Reshaping a nanobody against a cytosolic Bacillus protein

The starting design is a nanobody, modelled with its CDR loops resting on a mostly helical face of a cytosolic protein from Bacillus. The target sequence may cover just one domain of that protein.

Target: MSVIHDQFDAISIRNVHRQLKEIQMIATTNRCIDWELASALDHVTRAAGMLCNVIEEHLDGTRSDVDALYYIEEKLSAALSMAKKIDNRREPV

Starting nanobody: QVQLVESGGGLVQAEGSLRLSCLVSGDGVILDTLGWYRQAPGKQREFVARITEGGSTDYADSVRGRFTISKDNSKKTLYLQMGSLQPEDTAVYYCRLLYMREYWGQGTQVTVSS

Modelled complex:
Amino acid sequence: MSVIHDQFDAISIRNVHRQLKEIQMIATTNRCIDWELASALDHVTRAAGMLCNVIEEHLDGTRSDVDALYYIEEKLSAALSMAKKIDNRREPV
Amino acid sequence: QVQLVESGGGLVQAEGSLRLSCLVSGDGVILDTLGWYRQAPGKQREFVARITEGGSTDYADSVRGRFTISKDNSKKTLYLQMGSLQPEDTAVYYCRLLYMREYWGQGTQVTVSS
Repeated sequence: MSVIHDQFDAISIRNVHRQLKEIQMIATTNRCIDWELASALDHVTRAAGMLCNVIEEHLDGTRSDVDALYYIEEKLSAALSMAKKIDNRREPV
Repeated sequence: QVQLVESGGGLVQAEGSLRLSCLVSGDGVILDTLGWYRQAPGKQREFVARITEGGSTDYADSVRGRFTISKDNSKKTLYLQMGSLQPEDTAVYYCRLLYMREYWGQGTQVTVSS
């Protein structure tokens, strides 16, 4: 049994993944307050969801063709871009 | 639950054309990263084309210039326009969505006769 099996259980990880999806859905439907912040939250939760998926696959003994690291890096790059736009608003000149 | 349903497959003569569709359904589903894959009898499933959320596309070398991937976000539908079809394109074609995990359709058969 791997260290991951010792520290994580499948039910808990699936629940964390479900919560991340709920947050992601709220972020995409509530951009009216601050679309850059909502977009950053959206992309961060997608990256976190793929991390959950990697853990779920390990626990289930399944493998997929997904390049999880590429997906995570792409989502975090998009989130960081939005975060930098927010930071620039605080110091305009 | 997220479901992907392909349609538009069938029998076509060499040099012919087909358009495949993939309807993505499910509460709250987003067309994050979509793609087409295919599997010929006795072969491993292979990449055909991919389209990102922002609309950037990528193709396998074997189909570049003959196939066009596109989507309609309002209809939640992915398309594959296949032109200049050859017998080697005969396969079951699968739709795939990446959205915090991987989702697959059931596949649609494309058969190209010579």

Residues are numbered sequentially along each chain, not by an antibody scheme. All the structures and binding outcomes here come from computation, and none has been measured.

In CDR1, the binder's D32 forms salt bridges with target R46 and K75 and a hydrogen bond to Y71, while I30 lies against target T28 and R46. E53 in CDR2 also pairs with R46. In CDR3, L98 rests on target V66 and Y71, Y99 meets K21 and Q24, and M100 sits among L20, K21, Q24, R46 and G49. The binder's R101 pairs with target E56, and its E102 lies against V66.

1. What does E102S do in CDR3? It is predicted to improve binding, and this candidate becomes the working design. The glutamate lay against target V66, whereas the serine only grazes N53 and E57. Elsewhere, binder R96 gains salt bridges with target D65 and D67, and binder Y37 a hydrogen bond to D67. Removing a negative charge near this acidic loop plausibly lets those neighbours engage it.

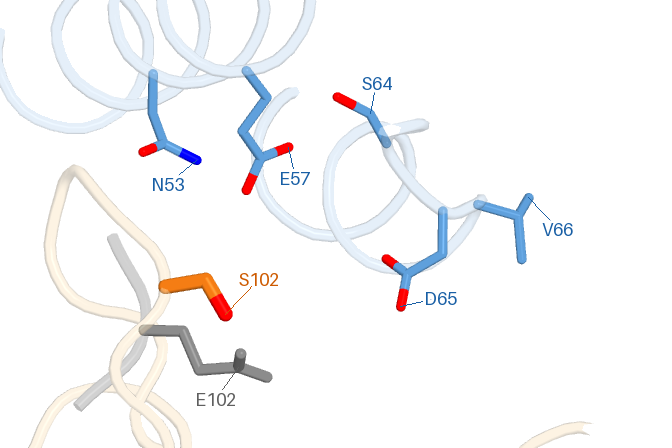
E102S is shown near target N53, E57, D65 and V66, with the old side chain gray, the new one orange and target residues blue. Only one of the repeated predictions is pictured each time, with dashes for its possible hydrogen bonds; only those that persist from model to model count as bonds in the text.

2. How does R96Y, at the base of CDR3, compare? It scores about level with the working design, which stays as it is. The arginine's salt bridges to target D65 and D67 give way to a ring resting on V66. Binder Y37 shifts from D67 to D65, and binder R50 meets target Y70, so the new contacts may roughly offset the old.

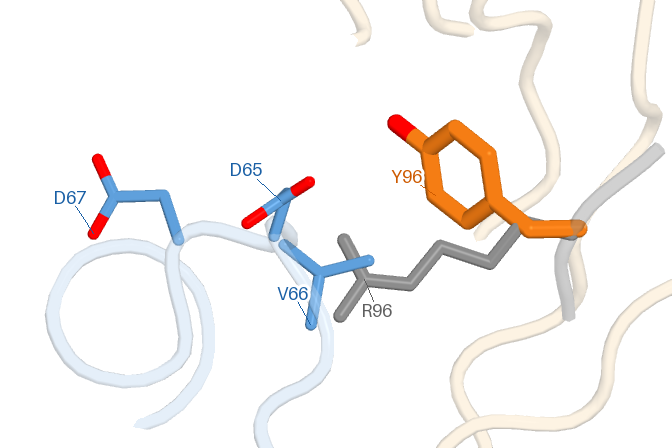
R96Y is shown beside target D65, V66 and D67.

3. What comes of making Y99G and R101Y together? The pair is expected to help, and both edits enter the working design. Position 99 gives up its side-chain contacts with target K21 and Q24, and the glycine backbone hydrogen-bonds to N53. At 101, the arginine's links to target H17, N53 and E56 are exchanged for a ring lying against H17 and K21. Glycine may let the loop settle closer while tyrosine covers the helix, but neither edit can be credited alone.

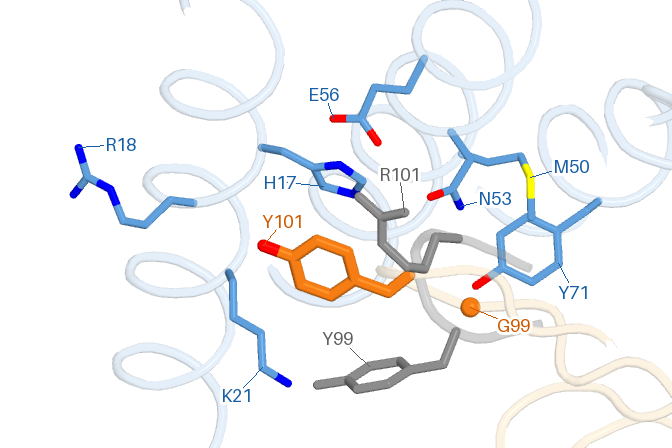
Y99G and R101Y are shown with target H17, K21, N53 and E56.

4. What happens with Y101K? The candidate scores below the working design and is set aside. Tyrosine touched both H17 and K21 on the target, and lysine keeps only H17. A flexible, positive side chain is probably a poorer neighbour for K21 than a broad, neutral ring.

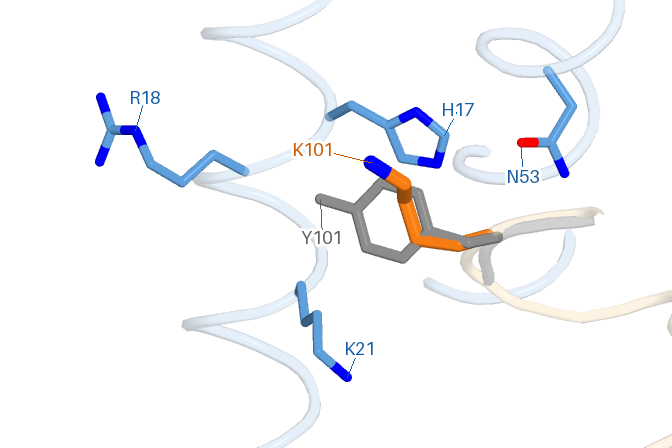
Y101K is shown next to target H17 and K21.

5. How does T33I fare in CDR1? It is predicted to impair binding greatly, so T33 stays. Either side chain touches target Y71, and that contact does not explain the drop. Binder D32 no longer nestles against target R46, and binder Y37 loses contacts with V66 and D67, suggesting that the larger residue nudges the surrounding interface out of place.

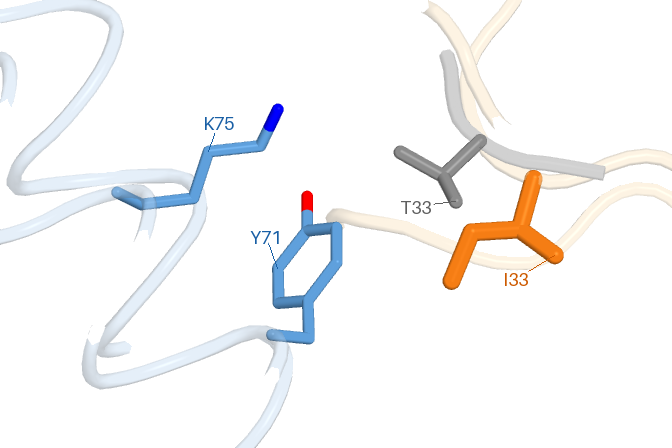
T33I is shown with target Y71 and K75.

6. What is the effect of L98T in CDR3? It scores far below the working design, which keeps its leucine. Threonine still reaches target M50 and Y71, but is shorter and more polar, and probably covers these greasy side chains less well. Binder R96 also loses the links it now has to target E57 and the V66 backbone.

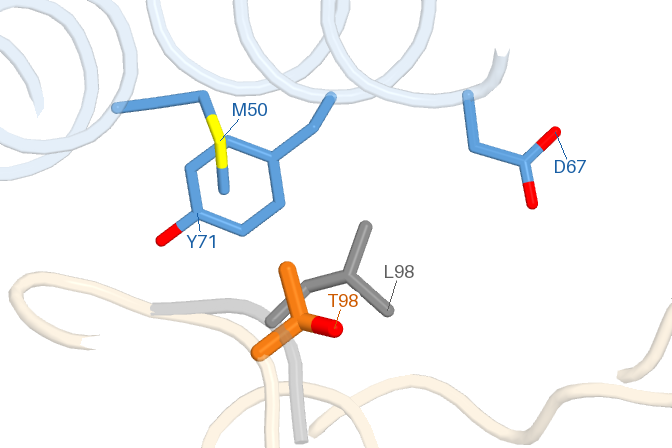
L98T is shown near target M50, D67 and Y71.

7. What follows from Y101H with S102Q? Together they are expected to hurt badly, and neither is kept. Histidine hydrogen-bonds to target H17 but leaves K21, which tyrosine covered. Glutamine adds a hydrogen bond to target E57 but lacks the one that the serine's backbone made to N53. The new polar bonds seem not to repay these losses, though each edit's share is unknown.

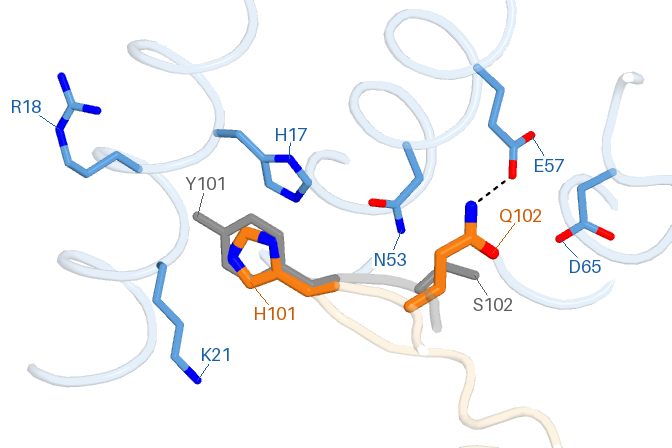
Y101H and S102Q are shown with target H17, K21, N53 and E57.

8. What does G99L bring? Predicted binding is much impaired, and the glycine remains. The backbone hydrogen bond to target N53 disappears, while leucine only brushes M50 and Y71. A side chain here may prevent the loop from adopting the shape that glycine allows, with little new contact in return.

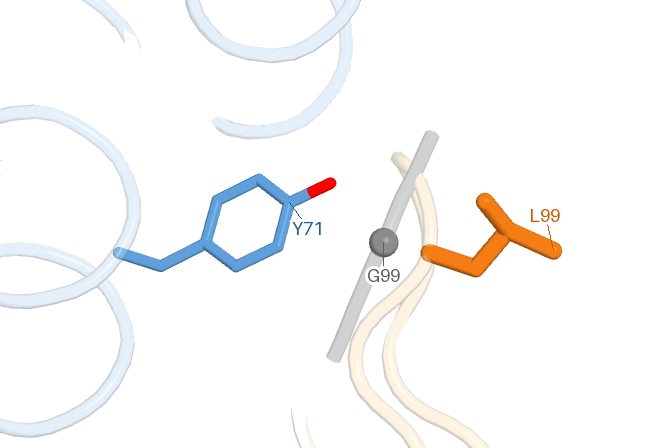
G99L is shown near target Y71.

9. How do Y101S and S102Y perform as a pair? They score far below the working design and are dropped. At 101, the ring against target H17 and K21 is replaced by a serine hydrogen-bonded to K21. At 102, tyrosine touches target M50, N53 and V66, but the backbone bond to N53 is gone. Binder Y37 also loses its hold on target V66 and D67. Either the missing ring or the added bulk could be responsible.

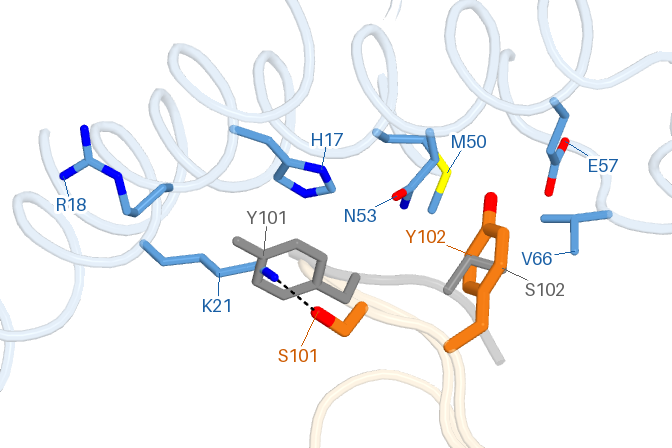
Y101S and S102Y are shown among target H17, K21, M50, N53 and V66.

10. What does R96Y do in the present working design? This time it is expected to hurt severely, so R96 is retained. Here the arginine forms a salt bridge with target E57 and a hydrogen bond to the V66 backbone, whereas tyrosine scarcely reaches V66. Binder Y37 and R50 lose contacts with target D67 too. The same edit made little predicted difference in candidate 2, so the arginine's value appears to depend on the rest of the loop.

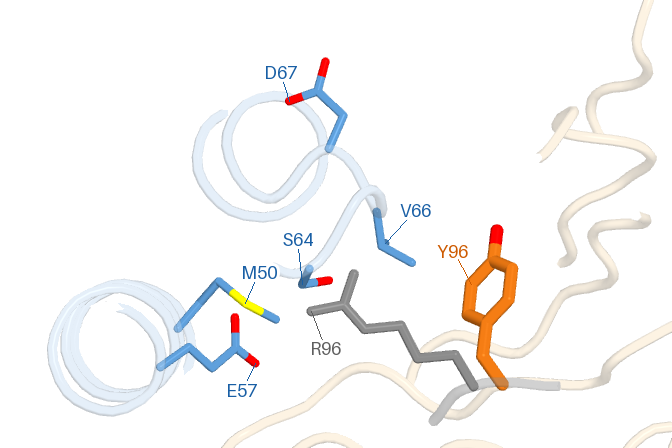
R96Y is shown with target E57, V66 and D67.

11. Where do L98H and Y101T lead? The combination is predicted to impair binding sharply and is not adopted. Histidine keeps leucine's partners, target M50 and Y71, but brings polar atoms to them. Threonine hydrogen-bonds to target K21 in place of the ring's contact with H17 and K21. Binder S102 also loses its backbone bond to target N53. Both edits may reduce nonpolar contact, and their effects cannot be separated.

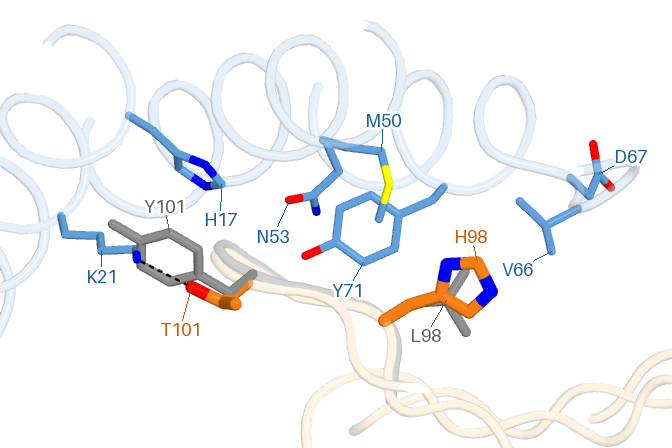
L98H and Y101T are shown with target H17, K21, M50 and Y71.

12. What about D32N together with Y101F? This candidate scores far below the working design, which is unchanged. Phenylalanine preserves tyrosine's contacts with target H17 and K21. Asparagine makes a hydrogen bond to target R46, but loses the aspartate's salt bridges to R46 and K75 and its bond to Y71. The contacts point toward position 32, although a paired change cannot establish that.

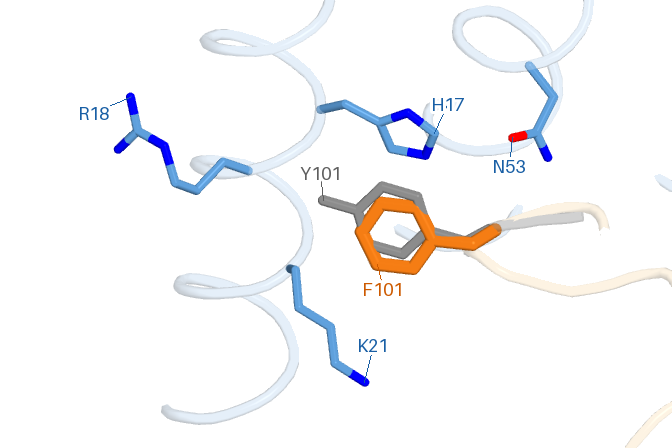
Y101F is shown beside target H17 and K21.

13. How do L98F and M100Y turn out? They are expected to hurt a great deal, and both are left behind. Phenylalanine meets target M50 and Y71, as leucine did. Tyrosine keeps methionine's contacts, adds target R46, and hydrogen-bonds to T45 and the L20 backbone. These gains do not explain the result. One or both rings may be too bulky, as binder Y37 and R96 lose contacts with the target's V66 and D67 stretch.

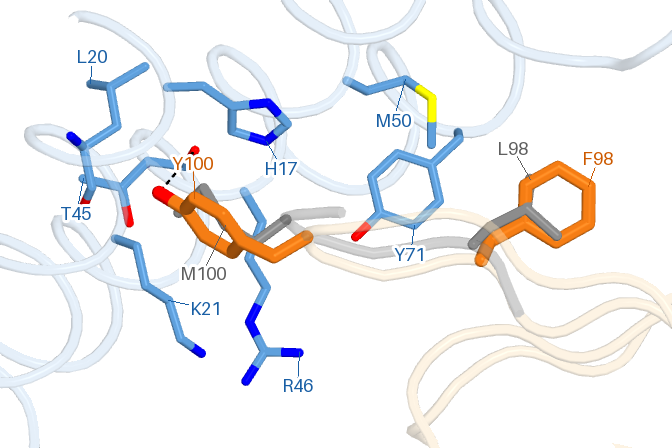
L98F and M100Y are shown among target L20, T45, R46, M50 and Y71.

14. What results from G99D? Its predicted binding falls far below that of the working design, so G99 stays. Aspartate forms salt bridges with target K21 and R46, but the backbone bond to N53 is lost, as is binder R96's pairing with target E57. As with leucine, the side chain may disturb the loop, even though its charge suits its neighbours.

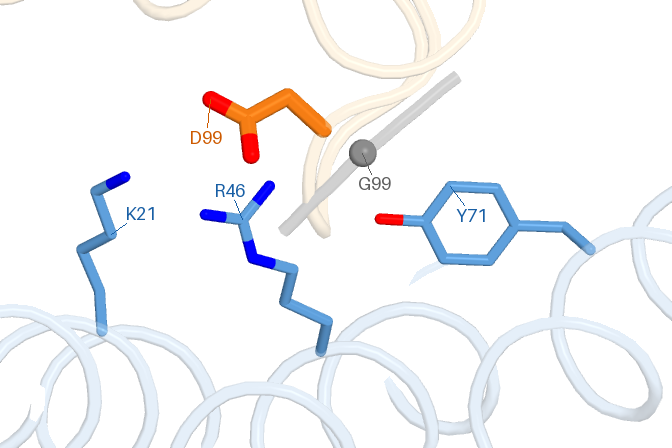
G99D is shown with target K21, R46 and Y71.

15. What does D32N do alone? It is predicted to impair binding heavily and is not kept. A hydrogen bond to target R46 again replaces the salt bridges with R46 and K75 and the bond to Y71. Asparagine is almost the same size as aspartate, so the missing charge is the likely cause. This edit could account for the drop in candidate 12, leaving the effect of Y101F open.

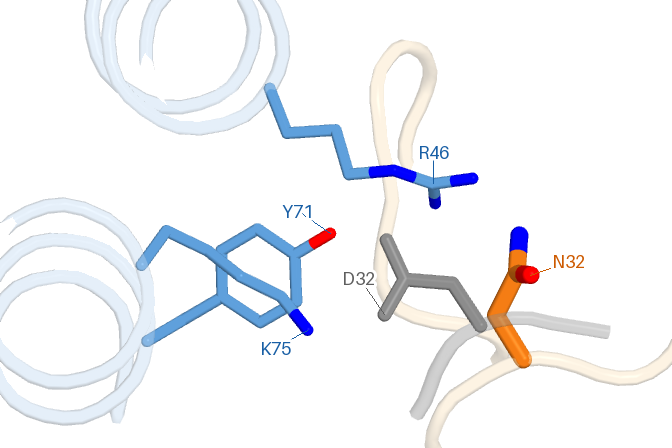
D32N is shown with target R46, Y71 and K75.

16. How does M100D combine with Y101H? The pair scores far below the working design and is discarded. Methionine lay among target H17, L20, K21, Q24 and T45. Aspartate touches only K21 of these, keeping the backbone bond to N53 but losing the one to H17. Histidine trades the tyrosine's broad contact for a hydrogen bond to K21, and the whole binder shifts. A short, charged residue probably suits this pocket poorly, though the histidine may contribute.

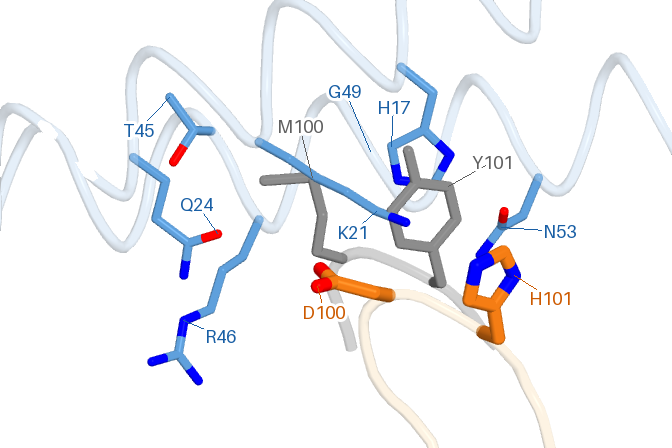
M100D and Y101H are shown near target H17, K21, Q24, T45 and N53.

17. What changes with M100L? The edit is expected to help, and it joins the working design. Leucine keeps the backbone hydrogen bonds to target H17 and N53 and still lies against L20, K21, Q24 and T45. It gives up its close fit against H17 but reaches R46 and G49, while binder S102 gains a further hydrogen bond to N53. A compact, branched nonpolar side chain seems to fit the space between these helices better.

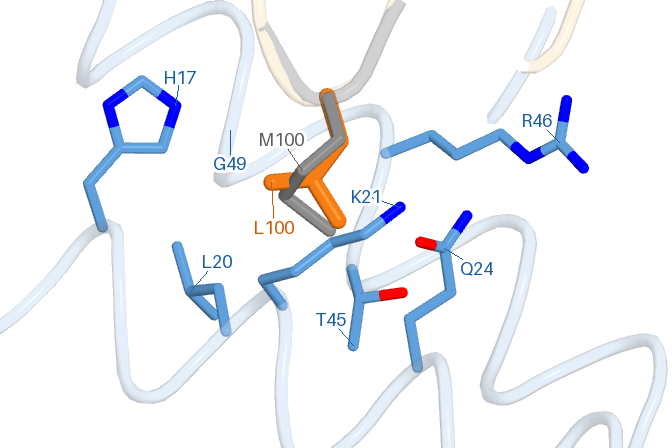
M100L is shown among target L20, K21, Q24, T45, R46 and G49.

The best design overall is candidate 17, which carries Y99G, M100L, R101Y and E102S. It scores far above the starting nanobody, and its interface is predicted with confidence.

Final nanobody: QVQLVESGGGLVQAEGSLRLSCLVSGDGVILDTLGWYRQAPGKQREFVARITEGGSTDYADSVRGRFTISKDNSKKTLYLQMGSLQPEDTAVYYCRLLGLYSYWGQGTQVTVSS

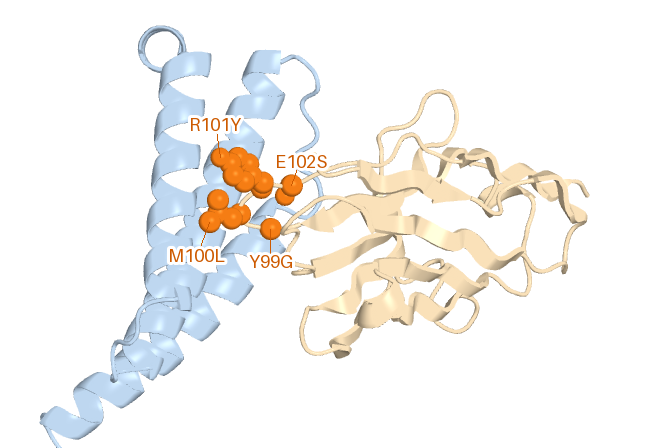
The whole final complex is shown with the target pale blue, the binder pale orange and the side chains that differ from the start as orange spheres.

For this target, the predictions favor a CDR3 with nonpolar anchors and a backbone free to hydrogen-bond to target N53 and H17. On the binder, that means leucine at 98 against target M50 and Y71, glycine at 99, and leucine at 100 in the pocket lined by L20, K21, Q24, T45, R46 and G49. Tyrosine at 101 covers target H17 and K21, and a small, neutral serine at 102 sits by N53.

Around that core, the predictions favor matched charges: binder D32 facing target R46 and K75, and binder R96 facing E57. Binder T33 is best left small beside target Y71. Binder Y37 and R50 hold the target's loop around D67, and their contacts there often fall away in lower-scoring candidates.

The predictions argue against neutralizing D32, enlarging T33, replacing R96 with tyrosine in the final loop, or putting leucine or aspartate at 99. They also disfavor threonine at 98 and lysine at 101. Large rings at 98, 100 or 102 and an acid at 100 look risky, though they appear only in paired edits. An added hydrogen bond or salt bridge is not enough to improve predicted binding when it comes at the cost of the surrounding fit.